# A nanobody against an MgtE N domain protein, swap by swap

An arginine stands out on one helix of this site, placing a positive charge beside a hydrophobic patch of alanine, isoleucine and methionine. It belongs to the target, an MgtE intracellular N domain-containing protein from Ectothiorhodospira. The binder is a nanobody (VHH).

Target sequence: MTRIINHMGRLMNQVLRTLESPARPPAESYPVAEAIRRGDFGSARLNFLKLPRQSQIRMLQTMDQSAIRRLTLGLPDTTLAHLCAQGPAPLGKTIVGALPEGRRRGVSLMCEQHRRQHS

Starting nanobody: QVQLQESGGGTVQPGGSLKLSCSAAPEIASSIKAMGWFRQAPGQEREFVAGIRSNFGVTYYADSVKGRFTISRDNAMNAVYLQMNSVKAEDTAVYYCAAQVRWSIPLREEDFDYWGQGTQVTVSS

In silico complex, binder last:
């Protein structure tokens, strides 16, 4: 009895600690993270586009600027504009700043338009 | 080769405050993706306390310290701090600074690449 109760208590505490882990990733983000870690940004972008918008934004906030650049350069401008508009302002600045000059103004304008439609 | 150096440990009364610091060696500082604090009490497994991402500064806390502890960093992630307020006897532990240079979404013990030697925090009257 006591050992069984203590074992169940340890299992429950381990589950609670896992739920308390700062980055227990959603299952749908694992293929993106794995692809990024192996340097396969083609697969990373494909799987990233399948994520819900909020999951995309949360994932980008865990990444450094170099990884964000490599991931986002191959994404459509309309996608980038939505991420910029719906994410925190620092993320939007990072996304736009990572773009070549020719794409930057268009994405910035669409981002600003989307923000006004939602304000 | 010390890559992370903790400081600021010591003895504090229950309800008191203490600030821990951790500095990263210059050769790893630009590669840091996240930093964190872990602690280990005698006879216990090392547990996560707090973490911070280098980009955007997203912070994480164990439930046992939320509202009492604050993690912060300098802009270059050369140093992180743990402000410990309203300390309790159960906060007595060796506190370890840790740094992640290989990005991962989880901030578990195995997801950190560099570790400090630890600094003792003792909460006693």

The structures here are modelled, so every effect on binding is a prediction and not a measurement. Numbering runs sequentially along each chain, without an antibody scheme. Target residues are always identified as such; all others belong to the nanobody.

At the start, all three binding loops take part. In CDR1, Lys33 forms a salt bridge with target Asp64. In CDR2, Phe56 sits among target Gln61, Ile68, Pro90, Leu91 and Thr94. CDR3 stretches from that arginine, target Arg37, to a target loop containing Pro22 and Pro25. Each trial is made from the running best and compared with it, and its swaps carry forward only where stated.

## The aromatic residues of CDR3 and CDR2

Trial 1 swaps Trp103 to Gly and Pro106 to Lys, both in CDR3, and computed binding goes down sharply. Trp103 lies against target Ala33, Ile36, Arg37, Thr62 and Met63, hydrogen bonding to both the backbone and side chain of that threonine. Pro106 rests on target Pro25. The variant cannot be placed reliably on the target. Losing the large indole ring is a plausible cause, though the swaps are not separated.

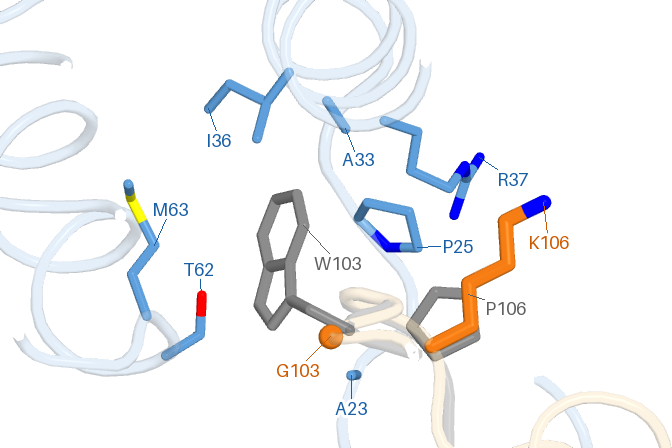
Trp103 to Gly and Pro106 to Lys, laid onto the earlier pose near target Pro25, Ile36 and Arg37, with old side chains gray, new ones orange and target residues blue. Dashes in these pictures mark polar contacts in a single prediction; a bond that most other predictions lack is treated as absent in the text.

Trial 2 pairs Phe56 to Ile with Ser104 to Gln, a combination predicted to be very harmful. Phe56 occupies a largely hydrophobic pocket, whereas Ser104, in CDR3, only grazes target Arg37. No dependable binding arrangement emerges. A smaller, branched isoleucine may fill the pocket poorly, but the glutamine could also contribute.

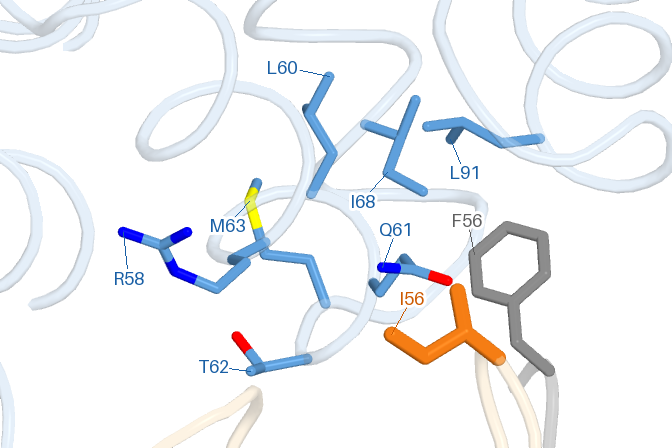
Phe56 to Ile, laid onto the earlier pose beside target Gln61, Ile68 and Leu91.

In trial 3, Tyr60 to Leu in CDR2 is predicted to be harmful. Tyrosine leans on target Pro22, while leucine meets target Ala23 instead. Elsewhere, Trp103 loses its hydrogen bond to the side chain of target Thr62, and Leu107 leaves target Pro22. These losses seem to outweigh any relief from Arg102 no longer lying near the like charge of target Arg37.

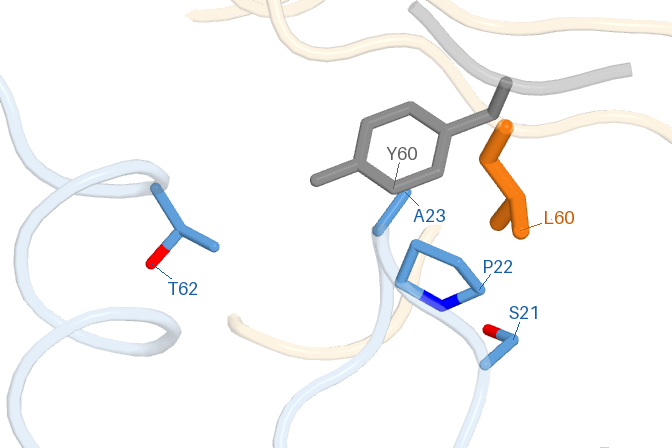
Tyr60 to Leu, with target Pro22, Ala23 and Thr62.

## CDR3 along the target's proline-rich loop

Trial 4 changes Leu107 to Ala, and computed binding goes down steeply. Leucine touches target Pro22; with alanine, the complex is too uncertain to assign contacts. A lone methyl group may be too little to support this end of CDR3.

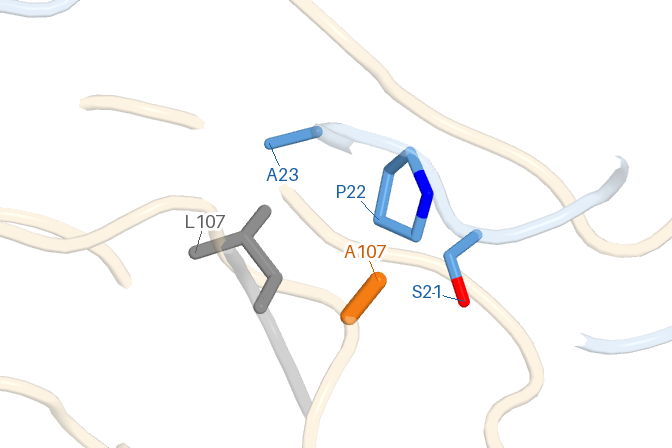
Leu107 to Ala, laid onto the earlier pose near target Ser21, Pro22 and Ala23.

Trial 5, Leu107 to Phe, is predicted to be very harmful. Again, a design with leucine against target Pro22 gives way to one with no reliable placement. Since both smaller and larger hydrophobic residues fare badly, shape probably matters here.

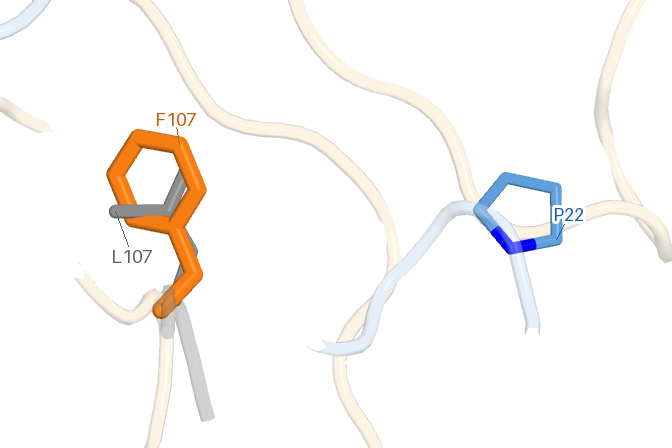
Leu107 to Phe, beside target Pro22.

With Pro106 to Ile in trial 6, computed binding goes up. Isoleucine keeps the contact with target Pro25 and also reaches target Tyr30, whose ring offers a good surface for an aliphatic side chain. That added packing may explain the gain. Meanwhile Tyr60 picks up target Ala23, and Leu107 lets go of target Pro22. This variant becomes the running best.

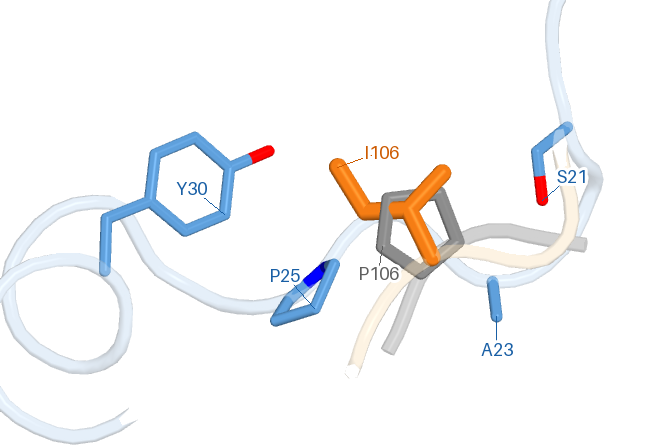
Pro106 to Ile, with target Pro25 and Tyr30.

Trial 7 swaps Leu107 to Tyr and is predicted to be strongly harmful. In the running best, leucine has no consistent target contact. Tyrosine gains one with target Ala23, as does the framework residue Phe48, but Ile106 loses target Tyr30. The bulky ring may disturb its neighbour's packing, a reminder that a new contact can carry a cost elsewhere.

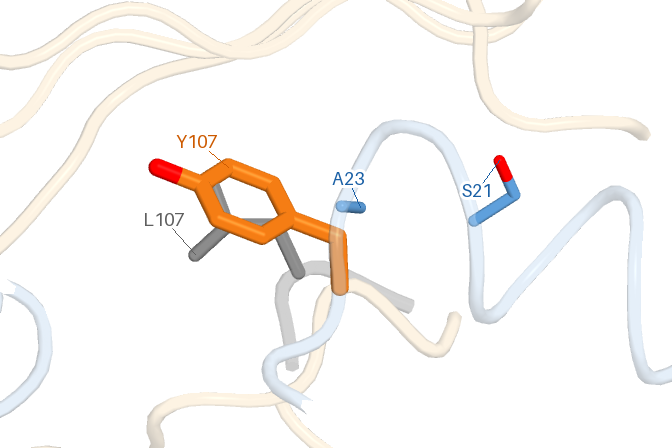
Leu107 to Tyr, near target Ser21 and Ala23.

## CDR2 and the pocket between helices

In trial 8, Phe56 to Trp sends computed binding far down. Tryptophan retains target Gln61, Ile68, Pro90 and Leu91, losing only target Thr94. The larger ring may fit awkwardly, but the contacts alone do not explain so large a drop.

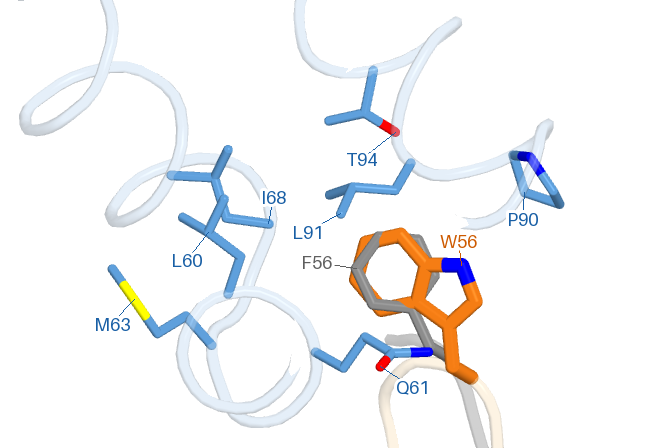
Phe56 to Trp, among target Gln61, Ile68, Pro90, Leu91 and Thr94.

Trial 9 combines Arg53 to Lys with Phe56 to Met, and the pair is predicted to be very harmful. Arg53 ordinarily lies against target Thr62, with Phe56 in its pocket, but the variant has no trustworthy pose. These swaps preserve charge and hydrophobic character respectively, which suggests that shape matters at one or both positions.

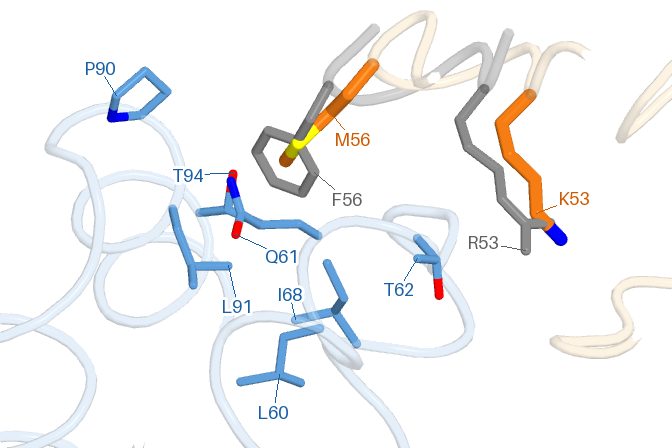
Arg53 to Lys and Phe56 to Met, with target Gln61, Thr62, Ile68 and Leu91.

## The helical face and its charged borders

Trial 10 makes two swaps, Ser104 to Asp and Ile106 to Arg, which together are predicted to be helpful. Where serine only brushes target Arg37, aspartate forms a salt bridge with it. Arg106 keeps isoleucine's contacts with target Pro25 and Tyr30, as arginine's long hydrocarbon stem allows. The pose shifts, and Tyr60 loses target Ala23. The new charge pair is an appealing explanation, although neither swap is tested alone. Both enter the running best.

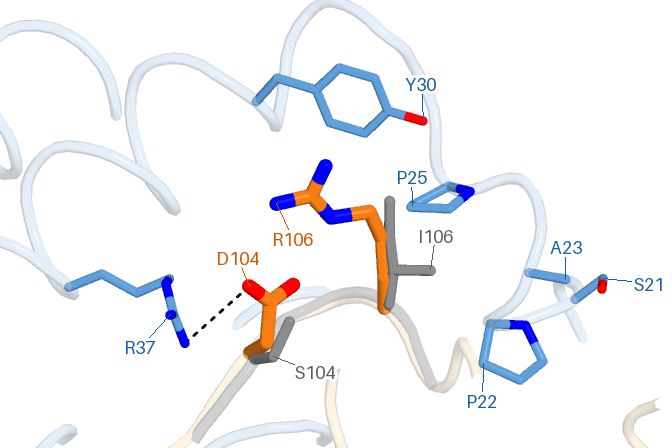
Ser104 to Asp and Ile106 to Arg, with target Pro25, Tyr30 and Arg37.

Trial 11 changes Trp103 to Met, and computed binding goes down sharply. In the running best, tryptophan contacts target Ala33, Ile36, Arg37 and Met63. It also hydrogen bonds to the backbone of target Thr62 and, through its own backbone, to target Arg37. With methionine, no convincing complex forms in the model. A flexible chain probably cannot replace the broad ring and its NH donor.

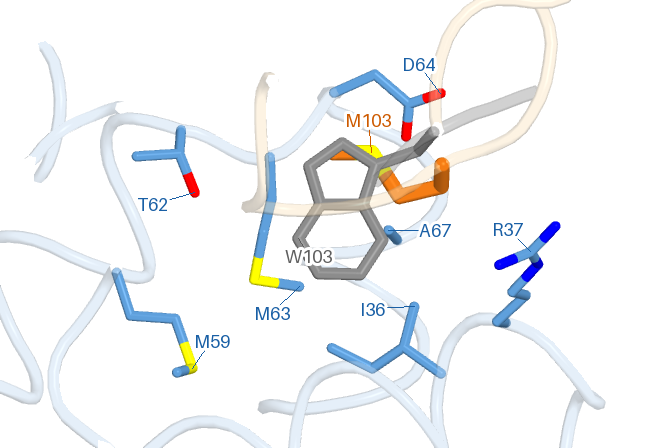
Trp103 to Met, among target Ile36, Arg37, Thr62 and Met63.

In trial 12, Lys33 to Glu together with Ile105 to Met is predicted to be harmful. The CDR1 salt bridge to target Asp64 becomes a close approach of two negative charges. In CDR3, methionine keeps isoleucine's contacts with target Pro25, Ala33 and Met59 and adds target Ser29. Repulsion looks the likelier cause, though methionine's own effect is unknown.

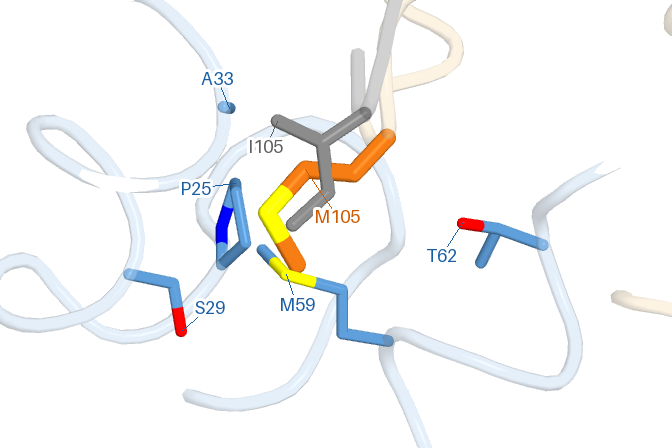
Ile105 to Met, with target Pro25, Ser29, Ala33 and Met59.

Trial 13 swaps Arg102 to Asn and Leu107 to Pro; computed binding goes down a long way. Beforehand, Arg102 sits near the like charge of target Arg37, and Leu107 is back against target Pro22. Afterwards, the nanobody's position is uncertain. Proline restricts the backbone and removes its NH, which may distort CDR3, but Arg102 could also matter despite its charge.

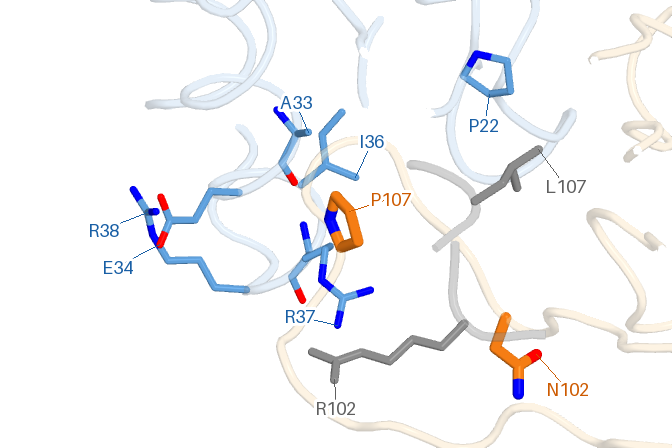
Arg102 to Asn and Leu107 to Pro, laid onto the earlier pose near target Pro22, Glu34 and Arg37.

Ile105 to His, in trial 14, is predicted to be harmless, leaving computed binding about level. Histidine retains target Pro25, Ala33 and Met59, adds target Tyr30 and hydrogen bonds to target Ser29. The cost of taking a polar ring out of water may cancel those gains. The running best keeps isoleucine.

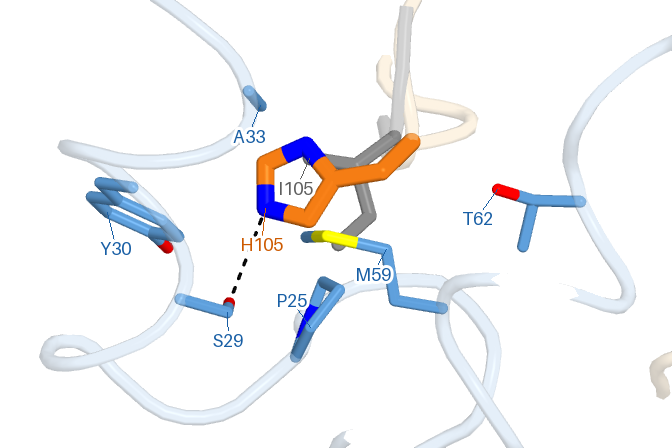
Ile105 to His, with target Pro25, Ser29, Tyr30, Ala33 and Met59.

Trial 15 joins Trp103 to Tyr with Ile105 to Phe, and computed binding goes down steeply. Tyrosine still touches target Ile36 and Met63 but lacks tryptophan's hydrogen bonds and its packing against target Ala33 and Arg37. Phenylalanine trades target Met59 for target Tyr30. Arg106 leaves target Pro25 and replaces Arg102 as the positive charge near target Arg37. The contacts suggest a poorly seated CDR3, to which either swap could contribute.

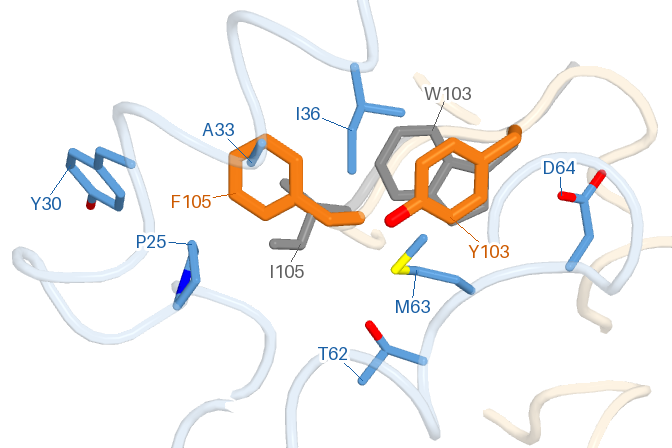
Trp103 to Tyr and Ile105 to Phe near target Tyr30, Ile36 and Met63, with the old binder laid onto the new pose.

## The target's loop and the adjoining helix

In trial 16, Tyr60 to Arg leaves computed binding essentially unchanged. Tyrosine rests on target Pro22; arginine lies against target Pro22 and Ala23 and hydrogen bonds to both backbones. However, Trp103 stops packing against target Arg37, perhaps offsetting the gain. Tyr60 stays in the running best.

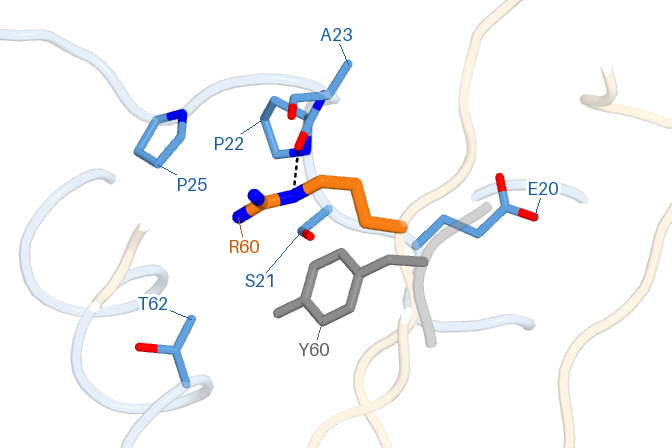
Tyr60 to Arg, beside target Pro22 and Ala23.

Trial 17, Arg108 to Thr in CDR3, is predicted to be helpful. Arginine makes no lasting contact with the target, whereas threonine settles against target Arg24. A small, neutral side chain can presumably approach that positive residue more easily than another arginine can. Thr108 joins the running best.

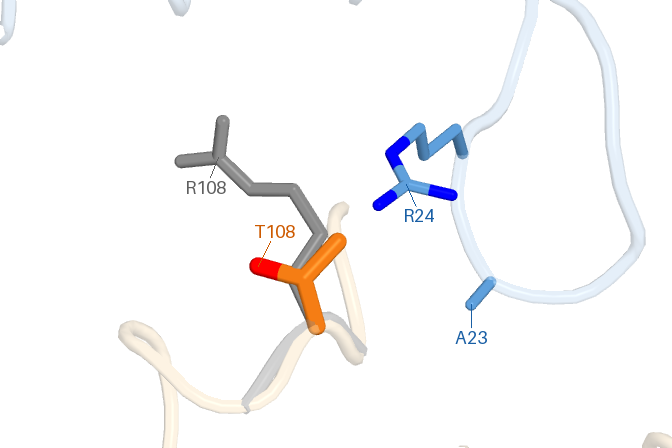
Arg108 to Thr near target Ala23 and Arg24, with the old binder laid onto the new pose.

Trial 18 swaps Asp104 to Ser and Ile105 to Phe, and computed binding goes down. Serine gives up the salt bridge and scarcely reaches target Arg37. Phenylalanine keeps isoleucine's current partners, target Pro25, Tyr30, Ala33 and Met59, and adds target Ser29 and Thr62. Wider packing may fail to repay the lost charge pair, or the ring may itself be a burden.

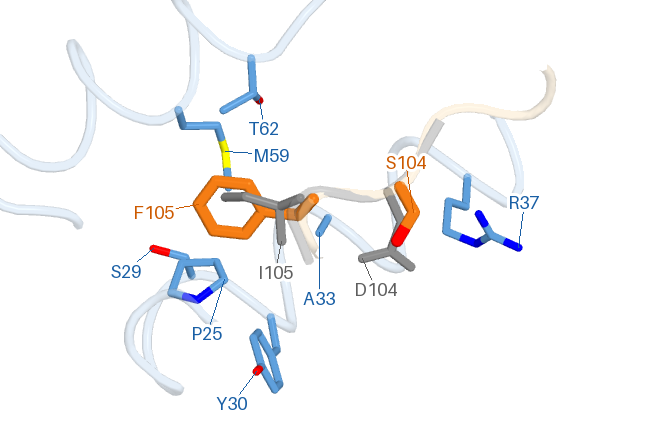
Asp104 to Ser and Ile105 to Phe, with target Pro25, Tyr30, Arg37 and Met59.

## The whole interface

The best design overall comes from trial 17, and its sequence is: QVQLQESGGGTVQPGGSLKLSCSAAPEIASSIKAMGWFRQAPGQEREFVAGIRSNFGVTYYADSVKGRFTISRDNAMNAVYLQMNSVKAEDTAVYYCAAQVRWDIRLTEEDFDYWGQGTQVTVSS

It differs from the start by Ser104 to Asp, Pro106 to Arg and Arg108 to Thr. Its predicted binding is far better, and its interface is modelled with confidence. In this complex, Arg106 lies on target Tyr30 and forms a salt bridge with target Glu34, while Leu107 touches target Ala23 and shares a backbone-to-backbone hydrogen bond with it.

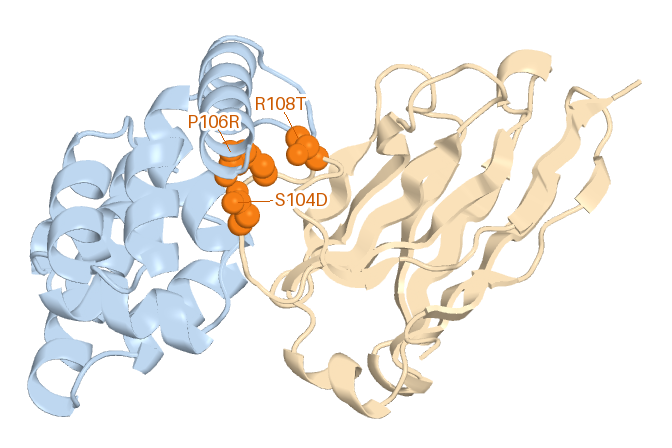
The final complex, with the target pale blue, the binder pale orange and the side chains that differ from the start as orange spheres.

The predictions favor two aromatic anchors: phenylalanine at 56, in the pocket by target Ile68 and Leu91, and tryptophan at 103, between target Ile36 and Met63. They also favor leucine at 107, beside the target's loop. Position 105 accepts isoleucine or histidine, and position 60 accepts tyrosine or arginine but does less well with leucine.

Around these, the favored designs complement the target's charges: Lys33 faces target Asp64, Asp104 faces target Arg37, and Arg106 faces target Glu34, although the evidence for each comes from paired swaps. Single swaps support a side chain at 106 that reaches target Tyr30, and a small, neutral threonine at 108 beside target Arg24.

The predictions argue against replacing either anchor, shrinking Leu107 or making it aromatic, and probably against placing a negative charge opposite target Asp64. Extra contacts alone are a poor guide, since several variants gain them with no rise in computed binding.